Biochemist: The target is a phage antirepressor KilAC domain-containing protein from Eubacteriales, possibly just one domain of it. The binder is an antibody Fv.

Target sequence: MNQIASSKNSLLVREVAKVISKSNGIIIGEKRLYEKLRVWGLVFKNSTEPKQFAVEKGYLETVEGTRETSTGVFTYRTTRVTGKGQEYILKRLLKEEEEQLSMLS

Starting design: VH: EVQLLESGGGLVQPGGSLRLSCAASGLTFNIKLMTWVRQAPGKGLEWVSGIESSNGNTYYADSVKGRFTISRDNSKNTLYLQMNSLRAEDTAVYYCAKVVKYPRTFYYWGQGTLVTVSS VL: DIQMTQSPSSLSASVGDRVTITCRSSQGTLYNLAWYQQKPEKAPQSLIYALFVLKSGVPSRFSGSGSGTDFTLTISNLQPEDFATYYCQQERGNIFTFGGGTKVEIK

Here is the predicted structure of the unmutated complex.
């Protein structure tokens, strides 16, 4: 059972794009969803890094990890979307589509 | 402004036939299905049939399958419902309605046309 | 075949009340659940789509919630214009099912 309003169910942006496409018929991939997040001011331009505001609002979070390889230990960061963030994204995408219908009438 | 206007309703005997039309004025975009939804007097809403805008595939409720045929004429921006072998339980107001792709909802509704099936 | 059970079938309420309408589906859905409002002698109108998103122009006193098979429409601070019949609706494979309706009447 999938829920949008739960902070314990954070997803990768790619996973959010799949859930939205599967459940609402909006065809959106990871690249286009990141472009939306940048336009909306939730992610830095030319980056996948959340802006502080998005973290403070509880929409996005960063998860850090390390990986050992034959050449050393590397740190990586992964952007995840909280349950609150998933709900915000879905609502905003659908409202943008509804606004477009109104303008075309 | 978008308007959907149904016509063709009236009184018909059981076993008879009737064809409903739905003319659209104004532009409707992002349409997934064009549909018929009916409501018997004093009762709830019942979806009847739909035709998919992109490919023309048709869909029917079990209660009308084999008796009703949905069709369209895109050059006239018109939706049709051919109703055959009518029964008393088909008595209802028939609404033309369009489902948009996103948000997935019955976004455009006509005002309805009454079909009465009675001896 | 999806079956939608809506309860109550009717209720009486006063202006200012908080009312709750429940819809239960025989098959779960992610977000393809919608609510419609119908006033006497009028066509239905879309009220809420995608489970919880208000259609433009719908007052914020309306809200939708739920998960799995159980869904709720809530009207807080009921107003005179809210006395109407409400329907939930679900879609699967281009087959659409409405709930039986809930008539909200003045007490």
């Amino acid at each position: 059972m999938n829920q949008i309003a739960s902070s314990k169910n954070s997803l990768l942006v790619r996973e959010v794009a799949k859930v939205i496409s599967k459940s609402n018929g909006i065809i959106i991939g990871e690249k286009r969803l990141y472009e939306k997040l940048r336009v909306w001011g939730l992610v830095f331009k030319n980056s996948t890094e959340p802006k502080q505001f998005a973290v403070e609002k509880g929409y996005l979070e960063t998860v850090e990890g390390t990986r050992e390889t034959s050449t050393g230990v590397f740190t990586y960061r992964t952007t995840r979307v909280t349950g609150k963030g998933q709900e915000y994204i879905l609502k905003r995408l659908l409202k943008e589509e509804e606004e477009q219908l109104s303008m075309l009438s | 402004e978008v308007q959907l206007l149904e016509s063709g309703g009236g009184l018909v005997q059981p076993g008879g036939s009737l064809r409903l039309s739905c003319a659209a004025s104004g532009l409707t975009f992002n349409i997934k299905l064009m549909t018929w939804v009916r409501q018997a007097p004093g009762k709830g809403l019942e979806w009847v049939s739909g035709i998919e805008s992109s490919n023309g595939n048709t869909y029917y409720a079990d209660s009308v399958k084999g008796r009703f045929t949905i069709s369209r004429d895109n050059s006239k921006n018109t939706l049709y419902l051919q109703m055959n072998s009518l029964r008393a339980e088909d008595t209802a107001v028939y609404y033309c309605a369009k489902v948009v792709k996103y948000p997935r909802t019955f976004y455009y509704w006509g005002q309805g046309t009454l079909v009465t099936v009675s001896s | 075949d999806i079956q939608m059970t809506q309860s109550p079938s009717s209720l009486s309420a006063s202006v200012g009340d908080r009312v709750t309408i429940t819809c239960r589906s025989s098959q779960g859905t992610l977000y393809n659940l919608a609510w419609y409002q119908q006033k006497p002698e009028k066509a239905p109108q879309s009220l809420i789509y995608a489970l919880f998103v208000l259609k433009s122009g719908v007052p914020s006193r309306f809200s939708g919630s739920g998960s799995g098979t159980d869904f709720t429409l809530t009207i807080s601070n009921l107003q005179p214009e809210d006395f109407a019949t409400y329907y939930c609706q679900q879609e699967r494979g281009n087959i659409f099912t409405f709930g039986g309706g809930t008539k909200v009447e003045i007490k």

Where is the site?

Structural biologist: Mainly on helices, around Val19 to Asn24 and Gln86 to Leu101, plus loop residues Met1, Gly25 and Ile26. Structures and outcomes here are all predicted, not measured. H: and L: mark the binder's heavy and light chains, each numbered sequentially; unprefixed residues are the target's.

Biochemist: What does the first step, H:L27G/H:V100G/H:Y108D, do?

Structural biologist: It scores far below the start, which remains the working design. H:Val100 in CDR-H3 originally rests on Leu101, while the other two graze the target. No reliable pose emerges, so lost hydrophobic cover is only a possible cause.

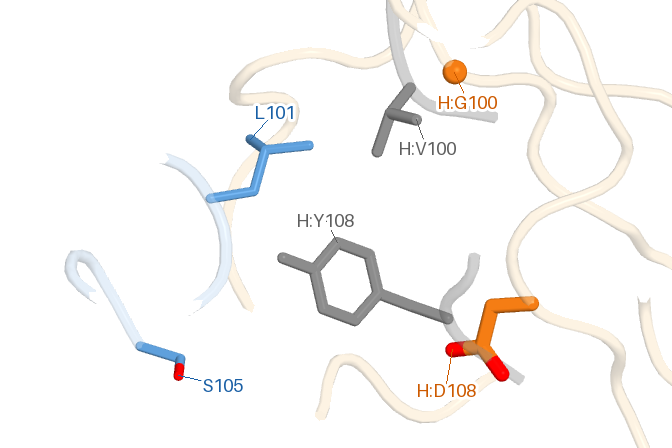
H:V100G/H:Y108D near Leu101 and Ser105, with old side chains gray, new ones orange and target residues blue. These views use one predicted model apiece and draw its polar contacts as dashes; some don't hold up in repeat predictions, and the text doesn't count them.

Biochemist: And H:F29S/H:Y102K?

Structural biologist: That scores below the start. It removes rings lying against Leu104 and against Gly25, Ile26 and Glu97. The variant's placement is uncertain, and neither replacement can be singled out.

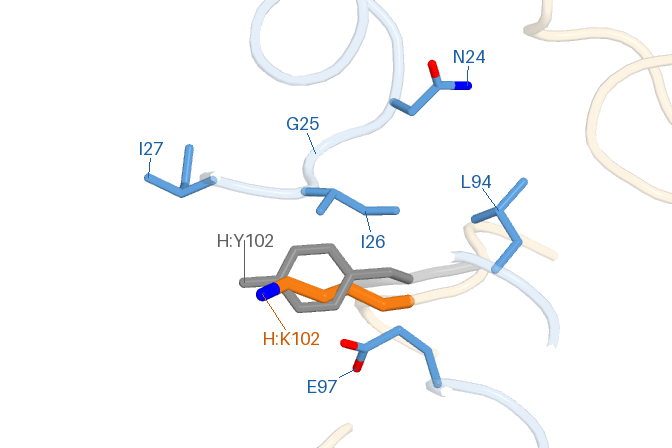
H:Y102K near Gly25, Ile26 and Glu97.

Biochemist: What about H:Y108G/L:L30S/L:Y49K?

Structural biologist: Far below the start, again without a dependable pose. L:Leu30 normally meets Ser23, and framework residue L:Tyr49 covers Leu94 and hydrogen-bonds to Glu98. Lysine could pair with glutamate, but probably replaces that flat ring poorly.

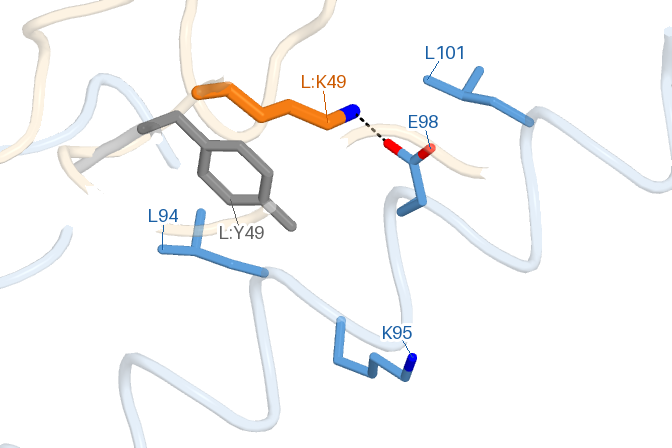
L:Y49K near Leu94 and Glu98.

Biochemist: How does L:Y31F/L:N32V/L:K55R fare?

Structural biologist: It lands far below. L:Tyr31 in CDR-L1 sits on Leu90; the other two make only glancing contact. Two CDR-L1 polar groups disappear, but with no trustworthy pose the cause stays open.

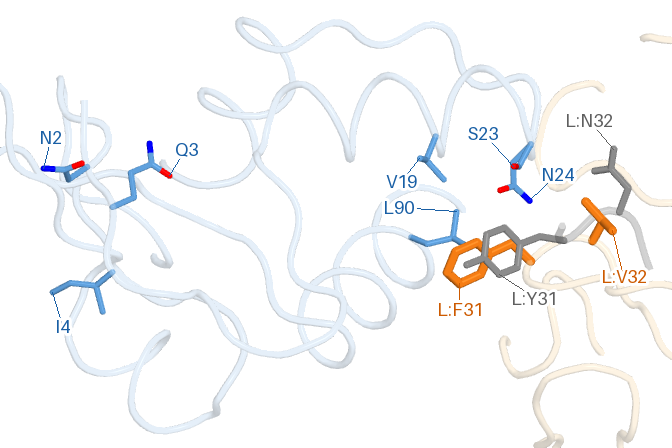
L:Y31F/L:N32V near Ser23, Asn24 and Leu90.

Biochemist: Next, H:N30G/H:Y102K/H:P103L?

Structural biologist: This scores far above the start and becomes the working design. H:Lys102 keeps the tyrosine's contacts and adds a salt bridge to Glu97. H:Leu103 reaches Leu94 as well as the proline's partner, Glu98. H:Gly30 gives up marginal contacts, and H:Arg104 gains a hydrogen bond to the Ser23 backbone. Charge pairing beside hydrophobic packing plausibly helps, though H:Y102K also appears in an earlier losing combination, so context matters.

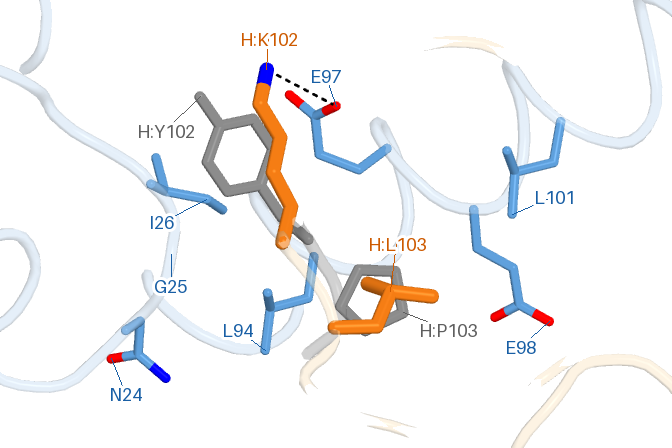
H:Y102K/H:P103L near Ile26, Leu94, Glu97 and Glu98.

Biochemist: Then H:L27T/L:L30Y?

Structural biologist: It scores above the working design, and both replacements carry forward. L:Tyr30 extends the leucine's Ser23 contact to Met1 and Val19, while H:Thr27 makes no lasting contact. New hydrogen bonds join the H:Lys102 backbone to Asn24, H:Arg104 to Ser23 and L:Tyr31 to Glu87, although H:Lys102 leaves Gly25. The larger ring may steady this edge.

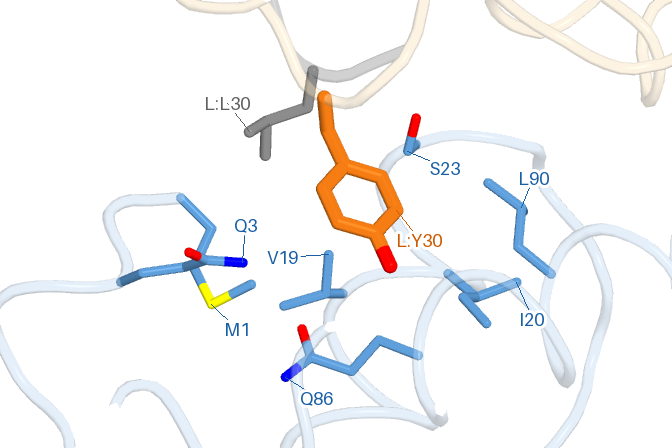
L:L30Y near Met1, Val19 and Ser23.

Biochemist: What happens with H:K102A/H:R104L/L:Y30I?

Structural biologist: It falls below the working design. Alanine touches Glu97 but cannot form the salt bridge, leucine trades the Ser23 hydrogen bonds for packing on Asn24 and Gly25, and isoleucine only brushes Val19. Nonpolar contact apparently fails to compensate.

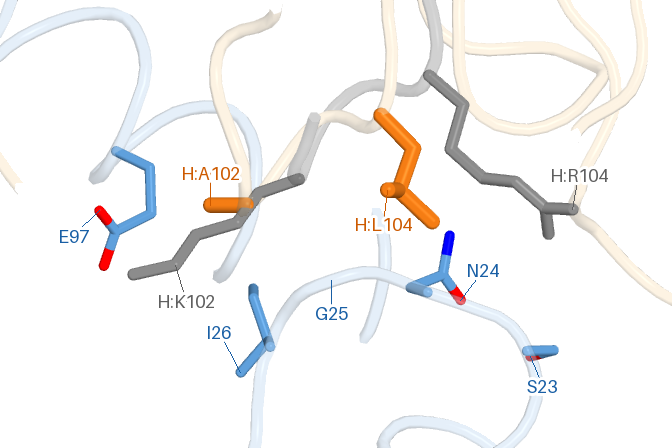
H:K102A/H:R104L near Ser23, Asn24 and Glu97.

Biochemist: And H:L103F/H:R104W/H:Y108E?

Structural biologist: Far below. Phenylalanine reaches beyond Leu94 to Glu97, Glu98 and Leu101, but tryptophan loses arginine's bonds to Ser23, and glutamate makes no stable contact. The L:Tyr31 bond to Glu87 also goes. Wider packing may not repay those polar losses.

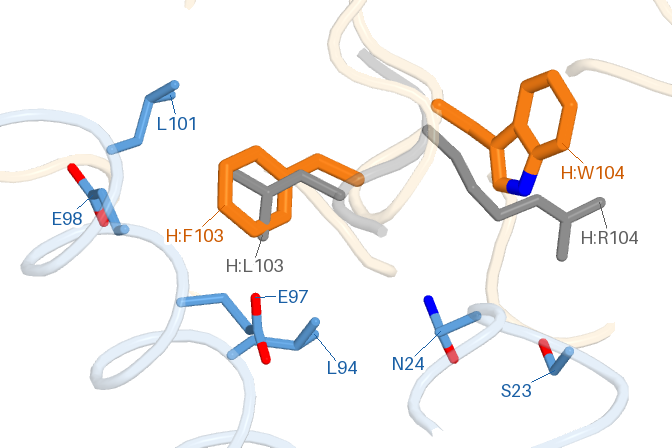
H:L103F/H:R104W near Ser23, Leu94 and Glu98.

Biochemist: How about H:K102N/L:F52D/L:S56Y?

Structural biologist: The result is far below, and the pose moves. Asparagine reduces the Glu97 salt bridge to a hydrogen bond. In CDR-L2, aspartate pairs with Lys91 but abandons phenylalanine's packing on Glu87 and Lys91. Tyrosine reaches Ser102, losing serine's side-chain bonds to Lys95 and Glu98. One new salt bridge seems insufficient.

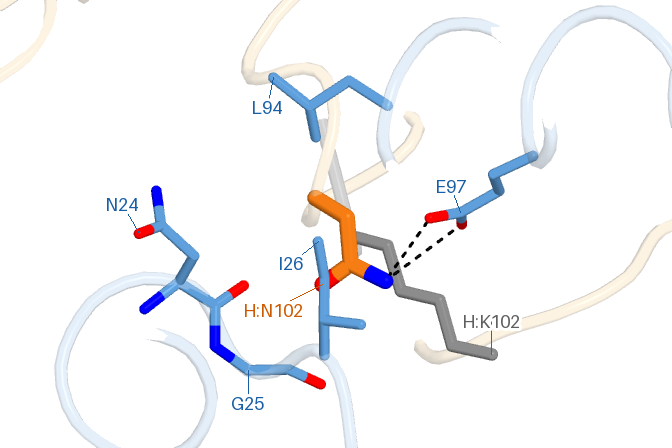
H:K102N near Ile26 and Glu97.

Biochemist: What of H:R104G/L:Y30E?

Structural biologist: It scores below the working design. Glycine releases Ser23, and glutamate hardly touches it, leaving Met1 and Val19 behind. Hydrogen bonds to Asn24 and Glu87 vanish too, suggesting these contacts support one another.

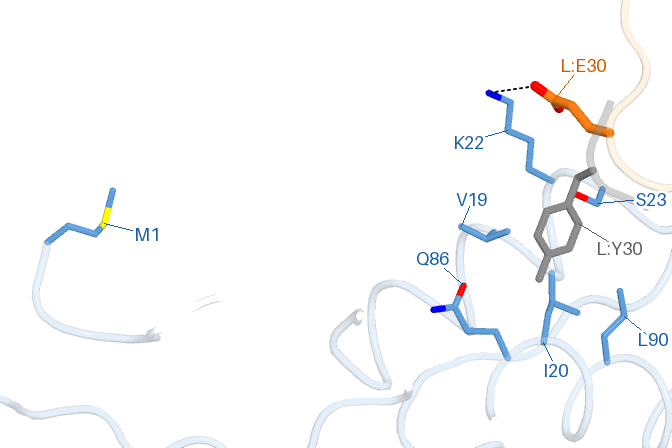
L:Y30E near Met1, Val19 and Ser23.

Biochemist: And L:Y30N/L:F52V?

Structural biologist: That drops far below. Valine still meets Glu87 and Lys91, but asparagine holds none of tyrosine's contacts, and H:Arg104 loses one Ser23 bond. The contacts point toward L:30, though valine's smaller surface could also matter.

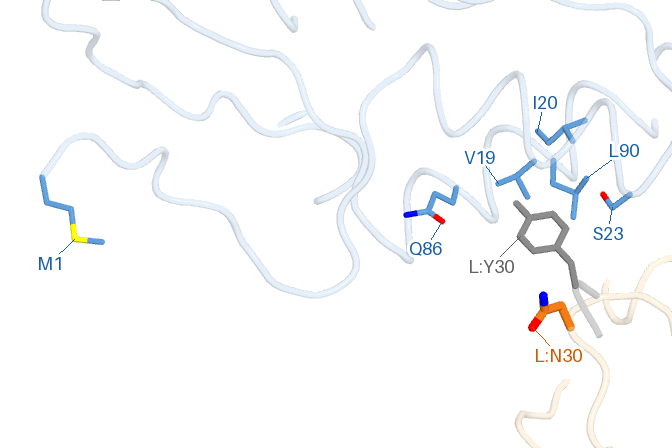
L:Y30N near Met1, Val19 and Ser23.

Biochemist: What does H:L103I/L:Y49F/L:L54I give?

Structural biologist: A design scoring far below. H:Ile103 touches Glu98 instead of Leu94. L:Phe49 retains the packing but lacks the hydroxyl that bonds to Glu98, while L:Ile54 preserves the backbone bond to Lys95. Bonds to Ser23 and Asn24 are also lost, so even conservative replacements seem to unsettle the fit.

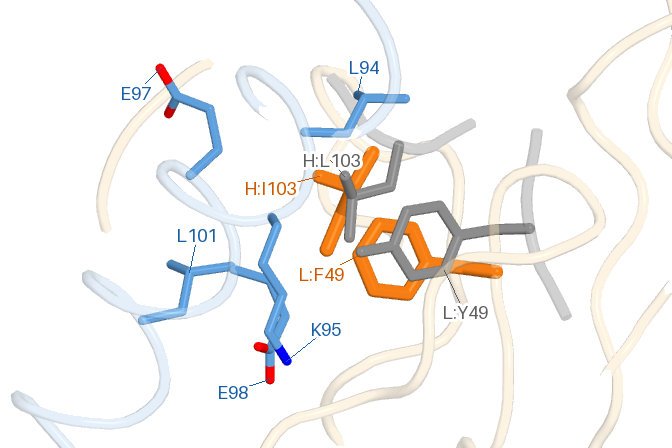
H:L103I/L:Y49F near Leu94 and Glu98.

Biochemist: Next, H:K32L/H:Y108F/L:S56N?

Structural biologist: It scores about level with the working design, which stays. H:Leu32 drops a faint Leu101 contact, while H:Phe108 settles against that residue. L:Asn56 keeps the Lys95 bond and the backbone bond to Glu98, and its side chain bonds to Glu99. Another small polar residue appears acceptable there.

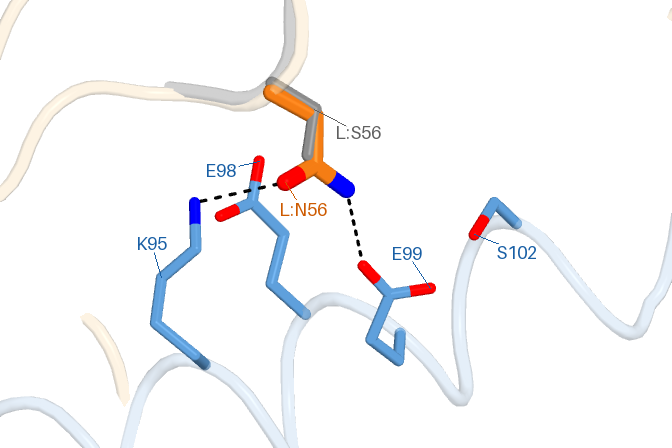
L:S56N near Lys95, Glu98 and Glu99.

Biochemist: And L:Y31R/L:A50I/L:F52Y?

Structural biologist: Far below, with no convincing pose. L:Tyr31 normally bonds to Glu87 and covers Leu90, L:Ala50 grazes Leu94, and L:Phe52 lies on Glu87 and Lys91. Lost ring packing or crowding could be responsible.

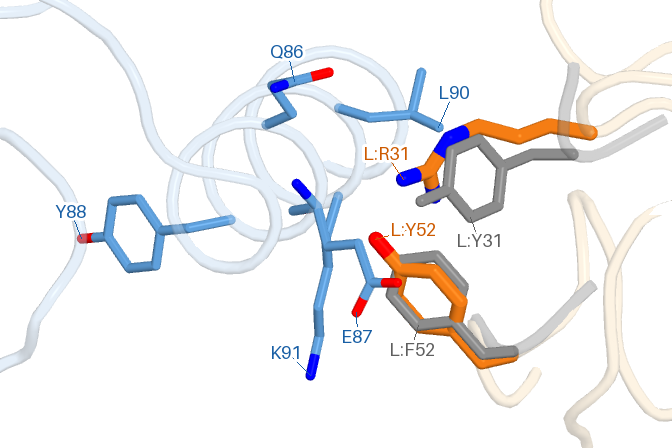
L:Y31R/L:F52Y, overlaid on the earlier design's pose, near Glu87, Leu90 and Lys91.

Biochemist: How does H:K101Y/H:Y107I/L:S56G do?

Structural biologist: It comes in far below. H:Tyr101 stays peripheral near Asn24. H:Ile107 loses tyrosine's hydrogen bond to Glu98 and its packing on Glu98 and Leu101, while L:Gly56 retains only the backbone bond. Stripping two partners from Glu98 is probably costly.

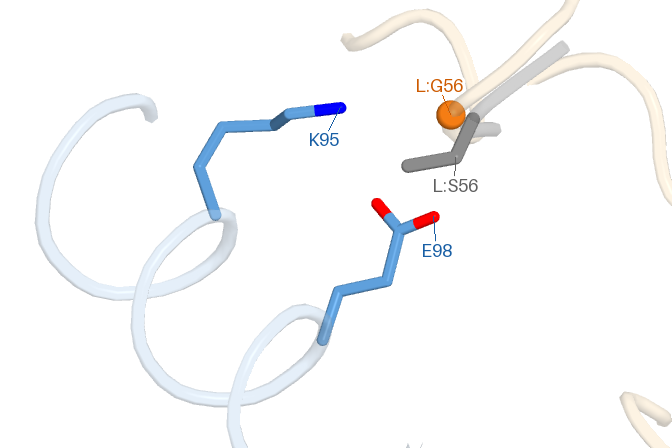
L:S56G near Lys95 and Glu98.

Biochemist: What about L:Y30H/L:F52G?

Structural biologist: This too scores far below. Histidine, although aromatic, does not hold tyrosine's patch, and glycine scarcely reaches Lys91. Hydrogen bonds to Ser23, Glu87 and Glu98 disappear elsewhere, as if both rings help seat the binder.

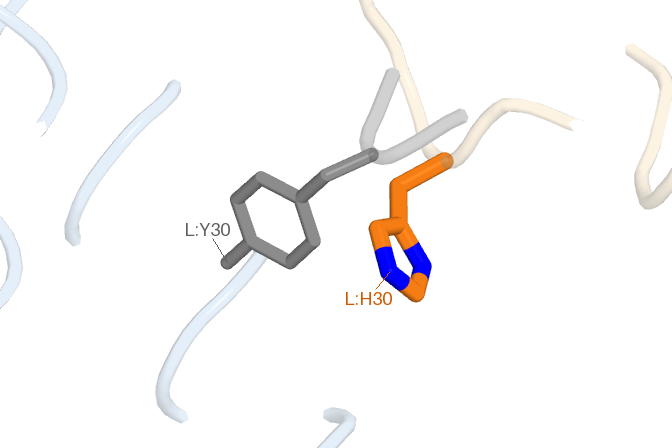
L:Y30H, with the old binder overlaid on the new pose and no target residue near enough to draw.

Biochemist: And H:K102Q/H:Y107L/L:Y49R?

Structural biologist: Far below, and the pose is unreliable. The replacements remove the charge facing Glu97 and both tyrosines bonding to Glu98; any of these losses could contribute.

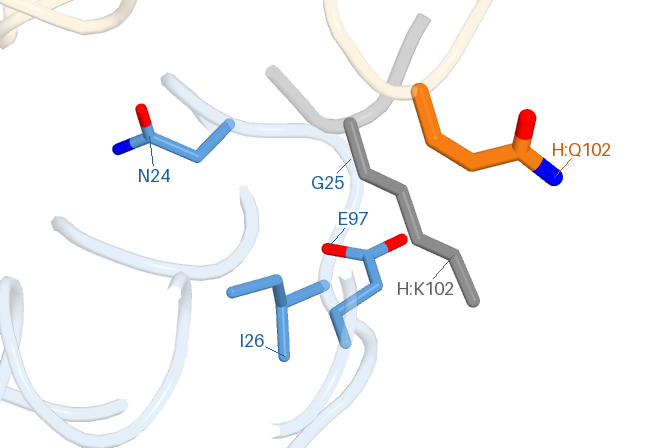
H:K102Q near Asn24, Ile26 and Glu97.

Biochemist: Then H:L103F/H:Y107K/L:Y30L?

Structural biologist: It ends up far below. It alters the side chains covering Leu94, Leu101 and Val19 together, and without a credible pose their effects cannot be separated.

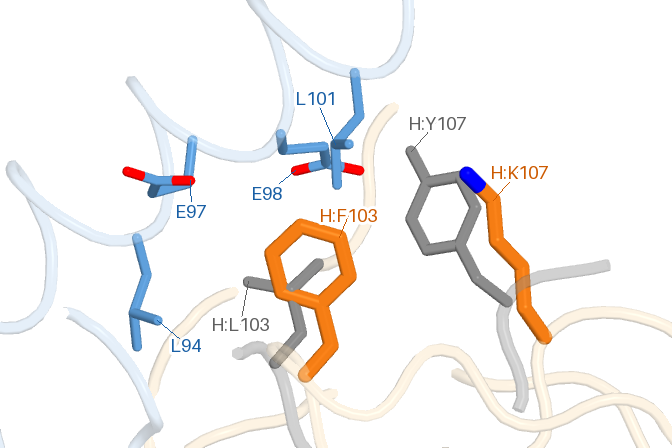
H:L103F/H:Y107K near Leu94, Glu98 and Leu101.

Biochemist: Which design is best overall?

Structural biologist: The one carrying H:L27T/H:N30G/H:Y102K/H:P103L/L:L30Y. It scores far above the start, with a confidently predicted interface.

Final design: VH: EVQLLESGGGLVQPGGSLRLSCAASGTTFGIKLMTWVRQAPGKGLEWVSGIESSNGNTYYADSVKGRFTISRDNSKNTLYLQMNSLRAEDTAVYYCAKVVKKLRTFYYWGQGTLVTVSS VL: DIQMTQSPSSLSASVGDRVTITCRSSQGTYYNLAWYQQKPEKAPQSLIYALFVLKSGVPSRFSGSGSGTDFTLTISNLQPEDFATYYCQQERGNIFTFGGGTKVEIK

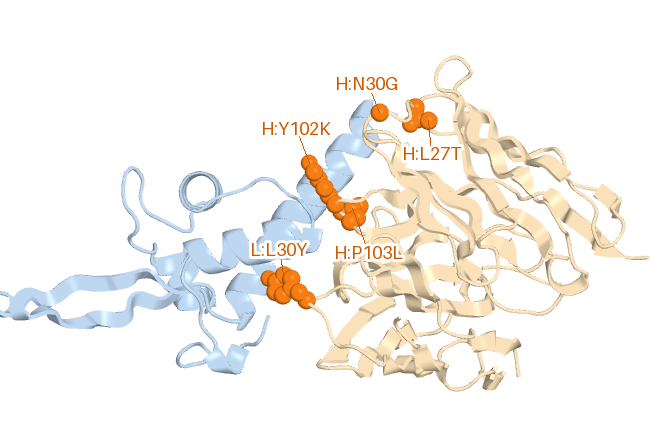
The final complex, with the target pale blue, the binder pale orange and side chains differing from the start as orange spheres.

Biochemist: So what does this target want?

Structural biologist: The predictions favor hydrophobic packing interleaved with specific polar bonds, though every step combines replacements, so individual preferences are inferred. In CDR-H3, that means lysine at H:102 for Glu97, leucine at H:103 for Leu94, arginine at H:104 for Ser23, and valine at H:100 against Leu101. Tyrosines at H:107 and L:49 each cover a leucine while bonding to Glu98.

The light chain also supplies tyrosine at L:30 for Met1, Val19 and Ser23, tyrosine at L:31 for Glu87 and Leu90, and phenylalanine at L:52 for Glu87 and Lys91. L:Val53 and the L:54 backbone meet Lys95, and L:56 suits serine or asparagine.

The predictions disfavor shrinking those rings or swapping them for charges, removing the hydroxyls facing Glu98, and giving up the positive side chains at H:102 and H:104.